Mutations in a minibinder directed at a Pseudoxanthomonas cysteine hydrolase

The target was a cysteine hydrolase from Pseudoxanthomas.

Target sequence: MDPRIDAKTALIIVDIFNPFDFPGAQALWRRTLDIAPNLRALIAAFVRAEAPIVYANDDICHGCATVEALIGAARRRSPWSDTLLTRLAPLPPGQVVLKDAHSGFRRTALSERLRGQGIERVVVSGIATDLCVLATAIDASAEDYDVWIPADATQAEDDAKHARAIRILEASFKLSTDPWCADAGDDAPGQT

Starting binder sequence: MKKLKYLKDPKIYFKNKKKIDKLFEKILEIVDKLEEDNGDPDSPRKIKLKKKFKKIYYKIFYV

Predicted starting complex, target first:
Amino acid sequence: MDPRIDAKTALIIVDIFNPFDFPGAQALWRRTLDIAPNLRALIAAFVRAEAPIVYANDDICHGCATVEALIGAARRRSPWSDTLLTRLAPLPPGQVVLKDAHSGFRRTALSERLRGQGIERVVVSGIATDLCVLATAIDASAEDYDVWIPADATQAEDDAKHARAIRILEASFKLSTDPWCADAGDDAPGQT
Amino acid sequence: MKKLKYLKDPKIYFKNKKKIDKLFEKILEIVDKLEEDNGDPDSPRKIKLKKKFKKIYYKIFYV
Repeated sequence: MDPRIDAKTALIIVDIFNPFDFPGAQALWRRTLDIAPNLRALIAAFVRAEAPIVYANDDICHGCATVEALIGAARRRSPWSDTLLTRLAPLPPGQVVLKDAHSGFRRTALSERLRGQGIERVVVSGIATDLCVLATAIDASAEDYDVWIPADATQAEDDAKHARAIRILEASFKLSTDPWCADAGDDAPGQT
Repeated sequence: MKKLKYLKDPKIYFKNKKKIDKLFEKILEIVDKLEEDNGDPDSPRKIKLKKKFKKIYYKIFYV
């Protein structure tokens, strides 16, 4: 049981159902593959905790708000999407919030759904650190959630864009960006 | 109306990439000034900096 996940904590996963069809997309895709093991570890922890998982994703599926529809839509768009989603598989069922802005909170029911489940703390992950993840985390803070953005479970198209977003979150919003996997439990204390 | 359309649209993002990067440079300058100022968080200077931050941030993300 992961002590970092309590009854009031949910995971928000931003834009992992991604067509990768913009300038810089290949770099973002490659760097997202690098953190896929960390994303899987984070997701697995929430599945084991039976804690809520919300996929906050651009509407790439014309209003069909299921994980299956998002997987299908993203895979049909490019082999980069297929590779990423295969690397992340299996993706658990979860709530889907379709968005038309960078932030998963803007003009959506995300906060109402989270509050309705008694959620007071969110862990925000996904892509891109400097765009949709940044905007989602800032809005979550403005909605008075406790917010953690594990820096090893999010990625941008380059290090400079990633680092600038992390710095804004830490310095301006005082949000934790401690990595998820560096704190993964080692329950063999005192062997060294 | 001078709006940045949603930046996640590849055509809009590409057209505005240089403008977006300049706006983030201005944000980082403000973050630098706020981090280096250990004074009163409610000083007139800090309040003005935070307002400028919000104005630039909204240009990036809200159309």

All structures, and all judgements of whether binding rose, fell or held, were computed rather than measured.

1. The predicted outcome of L7→F with F24→Y, relative to the starting design, was a large loss of binding. Binder loop residue L7 had rested against target H102, and F24, in the first helix, against target L134, R164 and I168. The variant could not be placed reliably, and the effects of its two mutations could not be separated.

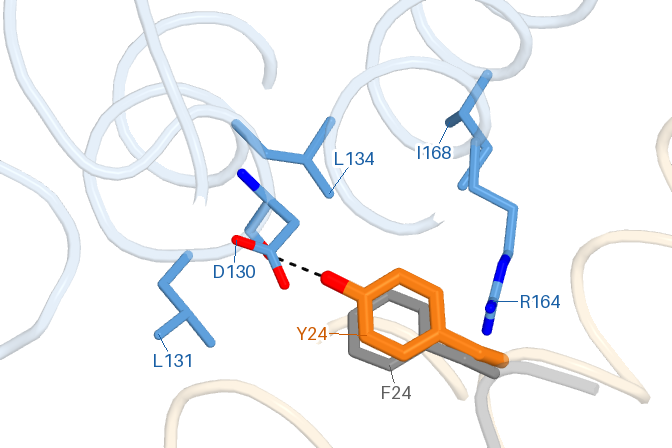
F24→Y near target L134, R164 and I168, with the old side chain in gray, the new one in orange and target residues in blue. In every panel, a dashed line is a polar contact in that particular model; the description keeps to bonds found in a majority of the models.

2. As a result of F61→Y, predicted affinity fell sharply. F61, in the binder's second helix, had lain against target H102, L131, L134 and A135, whereas the variant had no dependable binding mode. Tyrosine adds only a hydroxyl, so this largely nonpolar patch may have lacked room or a hydrogen-bond partner for it.

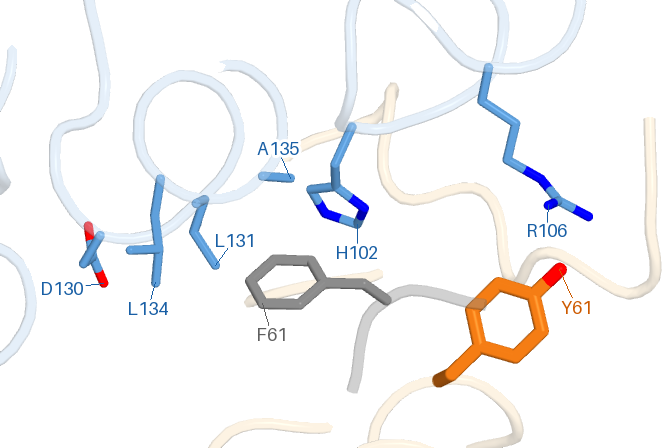
F61→Y laid onto the earlier pose, among target H102, L131, L134 and A135.

3. With P10→S and F61→E, the binder was predicted to bind far less tightly. P10, in the first helix, had contacted target F22, and F61 had covered the nonpolar patch. No credible complex remained. Burying a carboxylate among leucines would be costly, although losing the rigid proline may also have contributed.

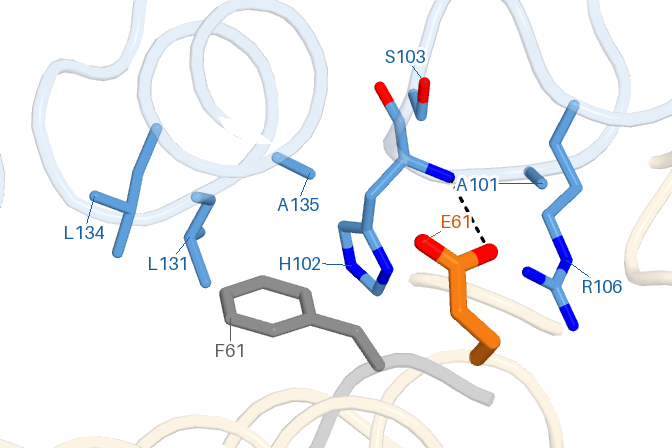
F61→E with target H102, R106, L131, L134 and A135.

4. L28→Y seemed to diminish modelled affinity greatly. The leucine, in the binder's first helix, had leaned on target R164, and the variant's placement was uncertain. An aromatic ring may have been too bulky where the helix met the target.

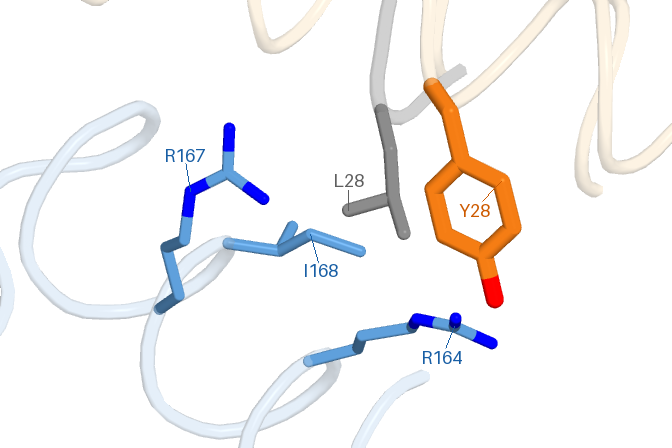
L28→Y beside target R164, R167 and I168.

5. For L7→K, still measured against the starting design, the computed outcome was a gain, and this variant became the incumbent. Leucine had packed against target H102, which lysine only grazed. No new contact explained the gain, though a polar side chain may have suited this loop position better.

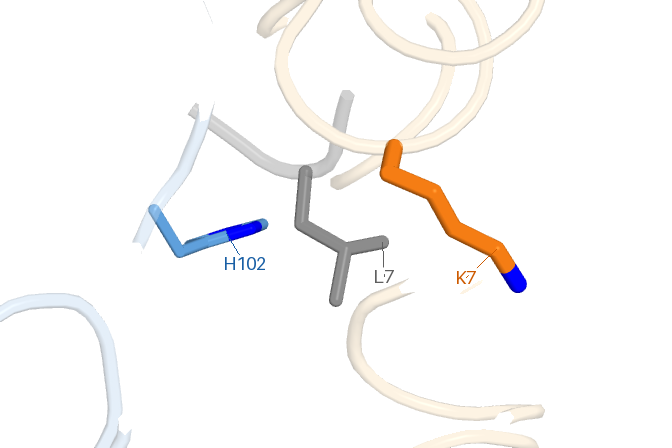
L7→K next to target H102.

6. Following F61→H, predicted affinity dropped far below the incumbent's. The phenylalanine's contacts with target H102, L131, L134 and A135 gave way to an unreliable model. Histidine, like tyrosine, is aromatic but more polar, which suggested that a ring alone was insufficient.

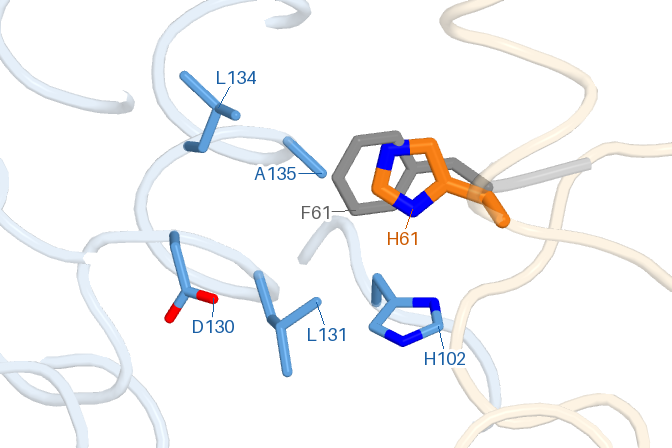
F61→H laid onto the earlier pose, with target H102, L131, L134 and A135.

7. With K8→I, the modelled binder appeared to hold the target less tightly. Loop residue K8 had formed a salt bridge with target D58 and touched A101 and H102, despite the like charge of target K99 nearby. Isoleucine kept no stable contact, and the binder shifted, plausibly because the loop had lost its charged anchor.

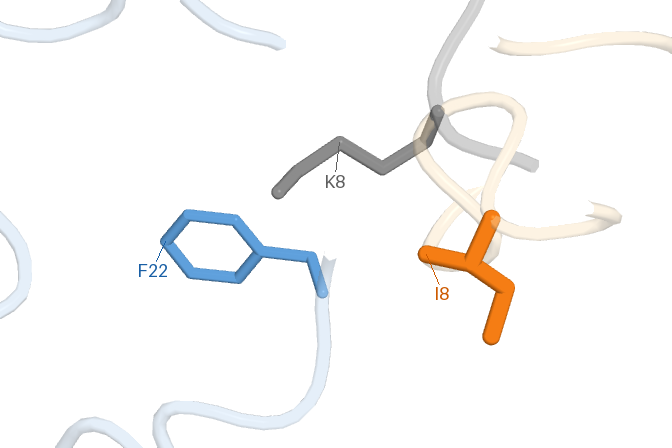
K8→I and target F22, with the old binder laid onto the new pose.

8. D32→E was predicted to diminish affinity. The aspartate, in the binder's first helix, had formed a salt bridge with target R167, which glutamate scarcely touched. Since the charge was unchanged, the extra methylene probably spoiled the geometry of the pair.

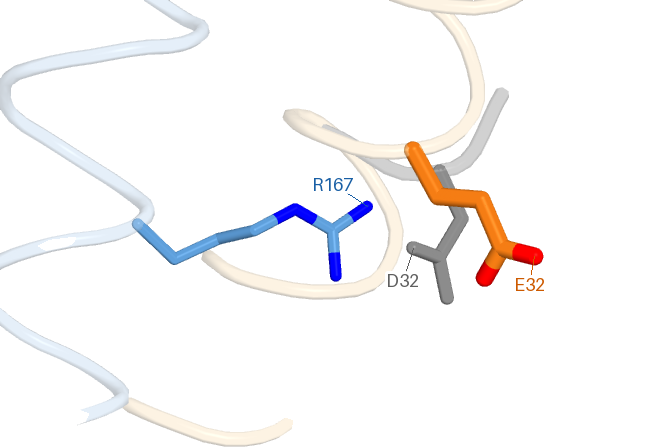
D32→E beside target R167.

9. Compared with the incumbent, V31→E gave a large loss of predicted binding. V31, in the first helix, had only brushed target R167, A171 and S172, yet the variant found no convincing pose. Despite the nearby arginine, the space may have been ill suited to a longer, charged side chain.

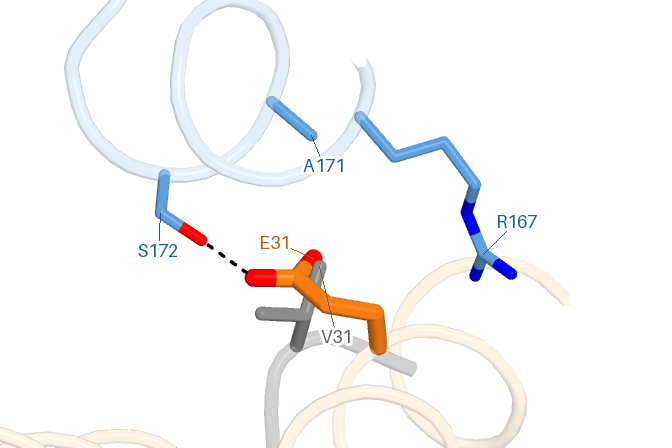
V31→E facing target R167, A171 and S172.

10. As a result of F61→N, computed affinity decreased steeply. The packing against target H102, L131, L134 and A135 was replaced by no trustworthy arrangement. A small amide offers little nonpolar surface, and together with the tyrosine and histidine results this pointed to a need for hydrophobic bulk.

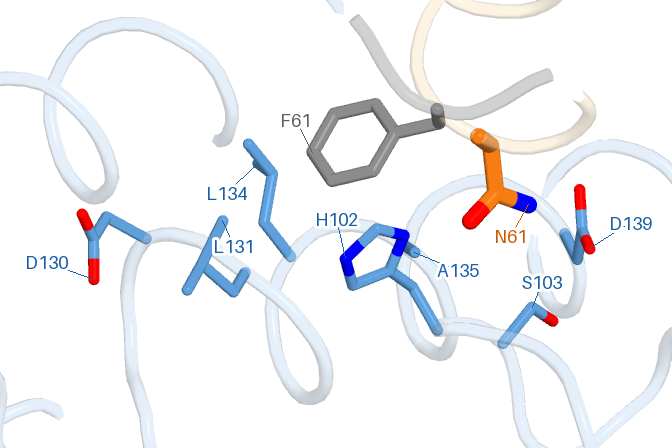
F61→N among target H102, L131, L134, A135 and D139.

11. With P10→Y, the binder was expected to bind less tightly. In the incumbent, proline made only glancing contact with target F22. Tyrosine instead formed a hydrogen bond with target D58, and the pose changed. The new bond apparently did not repay the cost of rearranging, or of losing proline's backbone restraint.

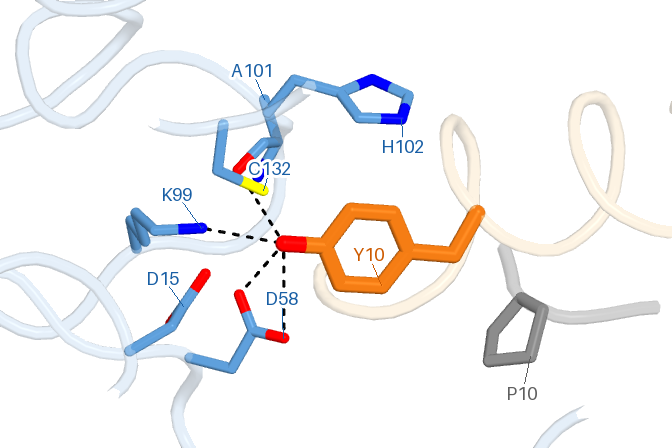
P10→Y near target D58, K99, A101 and H102, with the old binder laid onto the new pose.

12. K7→S seemed to enhance modelled affinity and was carried forward. Lysine had grazed target H102, whereas serine, in a shifted pose, lightly touched target F22 and P23. Binder K3 gained a salt bridge with target D58 and contact with A101, while approaching the like-charged K99. The benefit was probably indirect, with a small polar residue letting the loop settle differently.

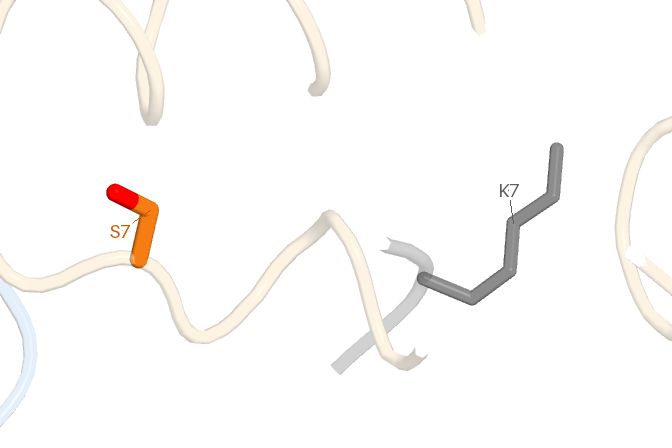
K7→S with the old binder laid onto the new pose and no target residue close enough to be drawn.

13. The predicted outcome of K8→H, against the new incumbent, was a loss. K8 had by then paired with target D21, near the positive R77. Histidine instead lay against target D100 and hydrogen-bonded to its backbone. As the binder moved, its S7, P10 and Y13 gained contacts with target H102, F22 and L131 respectively, but K3 lost its bridge to target D58. A mostly neutral histidine seemed unable to replace a full positive charge.

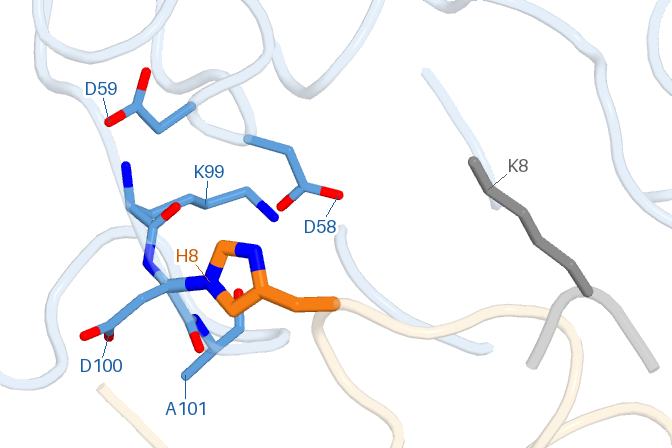
K8→H near target D58, K99, D100 and A101, with the old binder laid onto the new pose.

14. After V31→A, predicted affinity fell far below the incumbent's. Of valine's light contacts with target R167, A171 and S172, alanine kept only the last, and binder F53 lost contact with target I168. These small changes hardly explained so large a loss, but with glutamate also disfavored, valine's shape may have supported the surrounding packing.

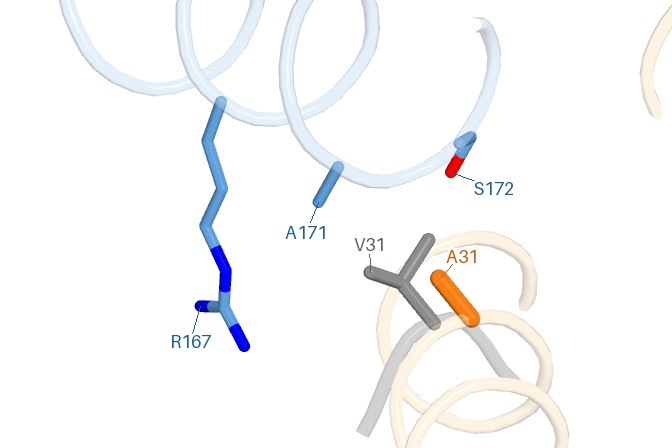
V31→A with target R167, A171 and S172.

15. With K8→R and F24→L, the binder was predicted to bind more tightly, and both mutations entered the incumbent. Arginine kept the salt bridge to target D21, added one to D58 and lay against P19, still near R77. Leucine retained contact with target R164 but gave up L134 and I168. In the altered pose, binder K3 left target D58, while binder Y6 hydrogen-bonded to it and touched target D100. Arginine's broad guanidinium group may have helped by engaging both acids, but neither mutation was tested alone.

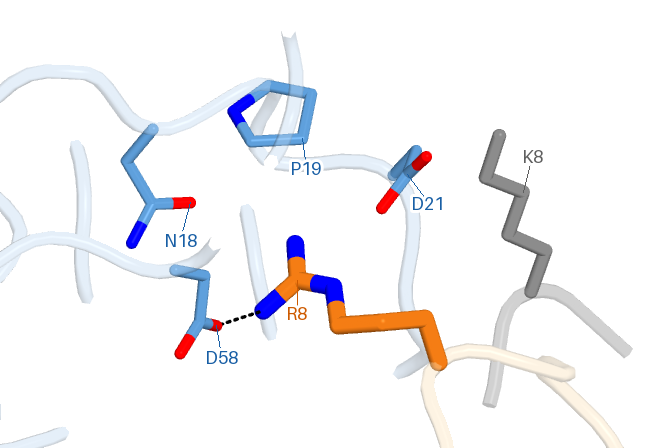
K8→R near target P19, D21 and D58, with the old binder laid onto the new pose.

16. Y13→L with E35→Q, both in the first helix, appeared to diminish computed affinity. Position 13 still contacted target F22. Glutamine stayed against target A171 but traded glutamate's salt bridge with K174 for a hydrogen bond to R167. Binder K17 left target L131 and K161 for a hydrogen bond to the P23 backbone, and binder F53 lost target S172. The missing charge pair was a plausible cause, though either mutation could have been responsible.

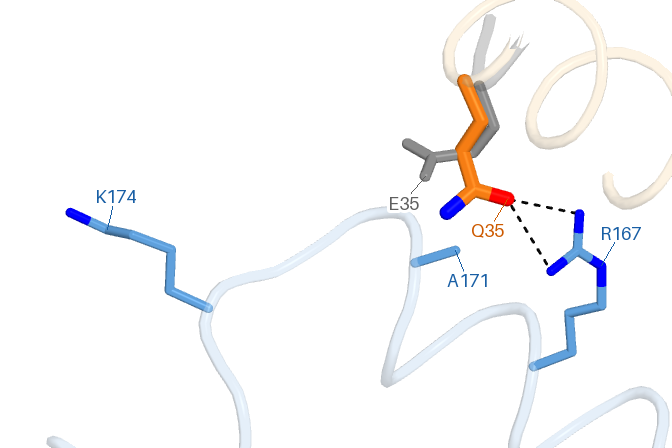
E35→Q beside target R167, A171 and K174.

17. For F53→H, the modelled outcome relative to the incumbent was a large loss. Histidine preserved this second-helix position's contacts with target S172 and F173 and added a hydrogen bond to S172. However, binder E35 exchanged target A171 and K174 for R167, and binder D21 lost a backbone hydrogen bond to target R164. The new bond probably could not offset the cost of placing a polar ring in a hydrophobic contact.

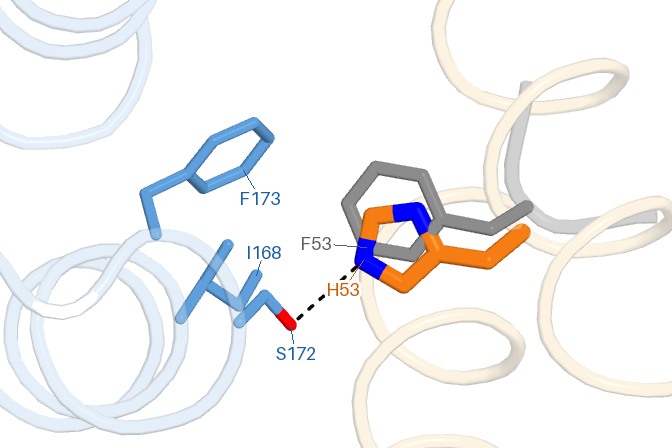
F53→H with target I168, S172 and F173.

The best design was variant 15, which carried L7→S, K8→R and F24→L relative to the start. It was predicted to bind far better than the starting design, with a confidently modelled interface.

Final binder sequence: MKKLKYSRDPKIYFKNKKKIDKLLEKILEIVDKLEEDNGDPDSPRKIKLKKKFKKIYYKIFYV

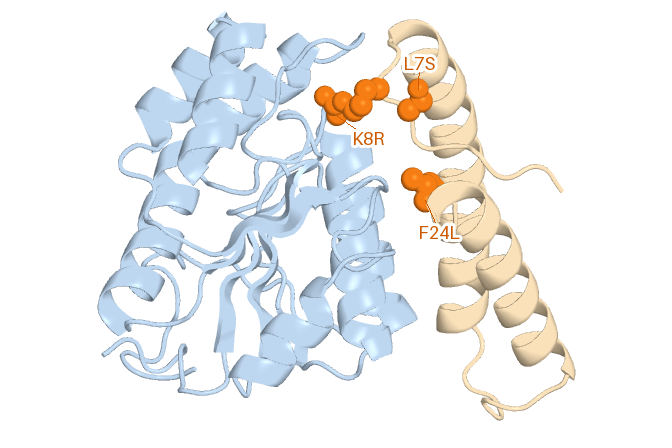
The final complex, with the target in pale blue, the binder in pale orange and side chains that differ from the start as orange spheres.

The predictions favored phenylalanine at binder position 61, against target H102, L131, L134 and A135, and at position 53, against target S172 and F173. More polar replacements were strongly disfavored, even aromatic ones. Along the first helix they favored leucine at 28 over tyrosine, valine at 31 over alanine or glutamate, and the short aspartate at 32 opposite target R167. Leucine at 24, against target R164, and glutamate at 35, paired with target K174, were supported only by double mutations. In the loop, they favored a small polar residue at 7 and a positive charge at 8, within reach of target D21 and D58. Removing that charge or introducing tyrosine at 10 weakened predicted binding, and a new hydrogen bond was no assurance of improvement.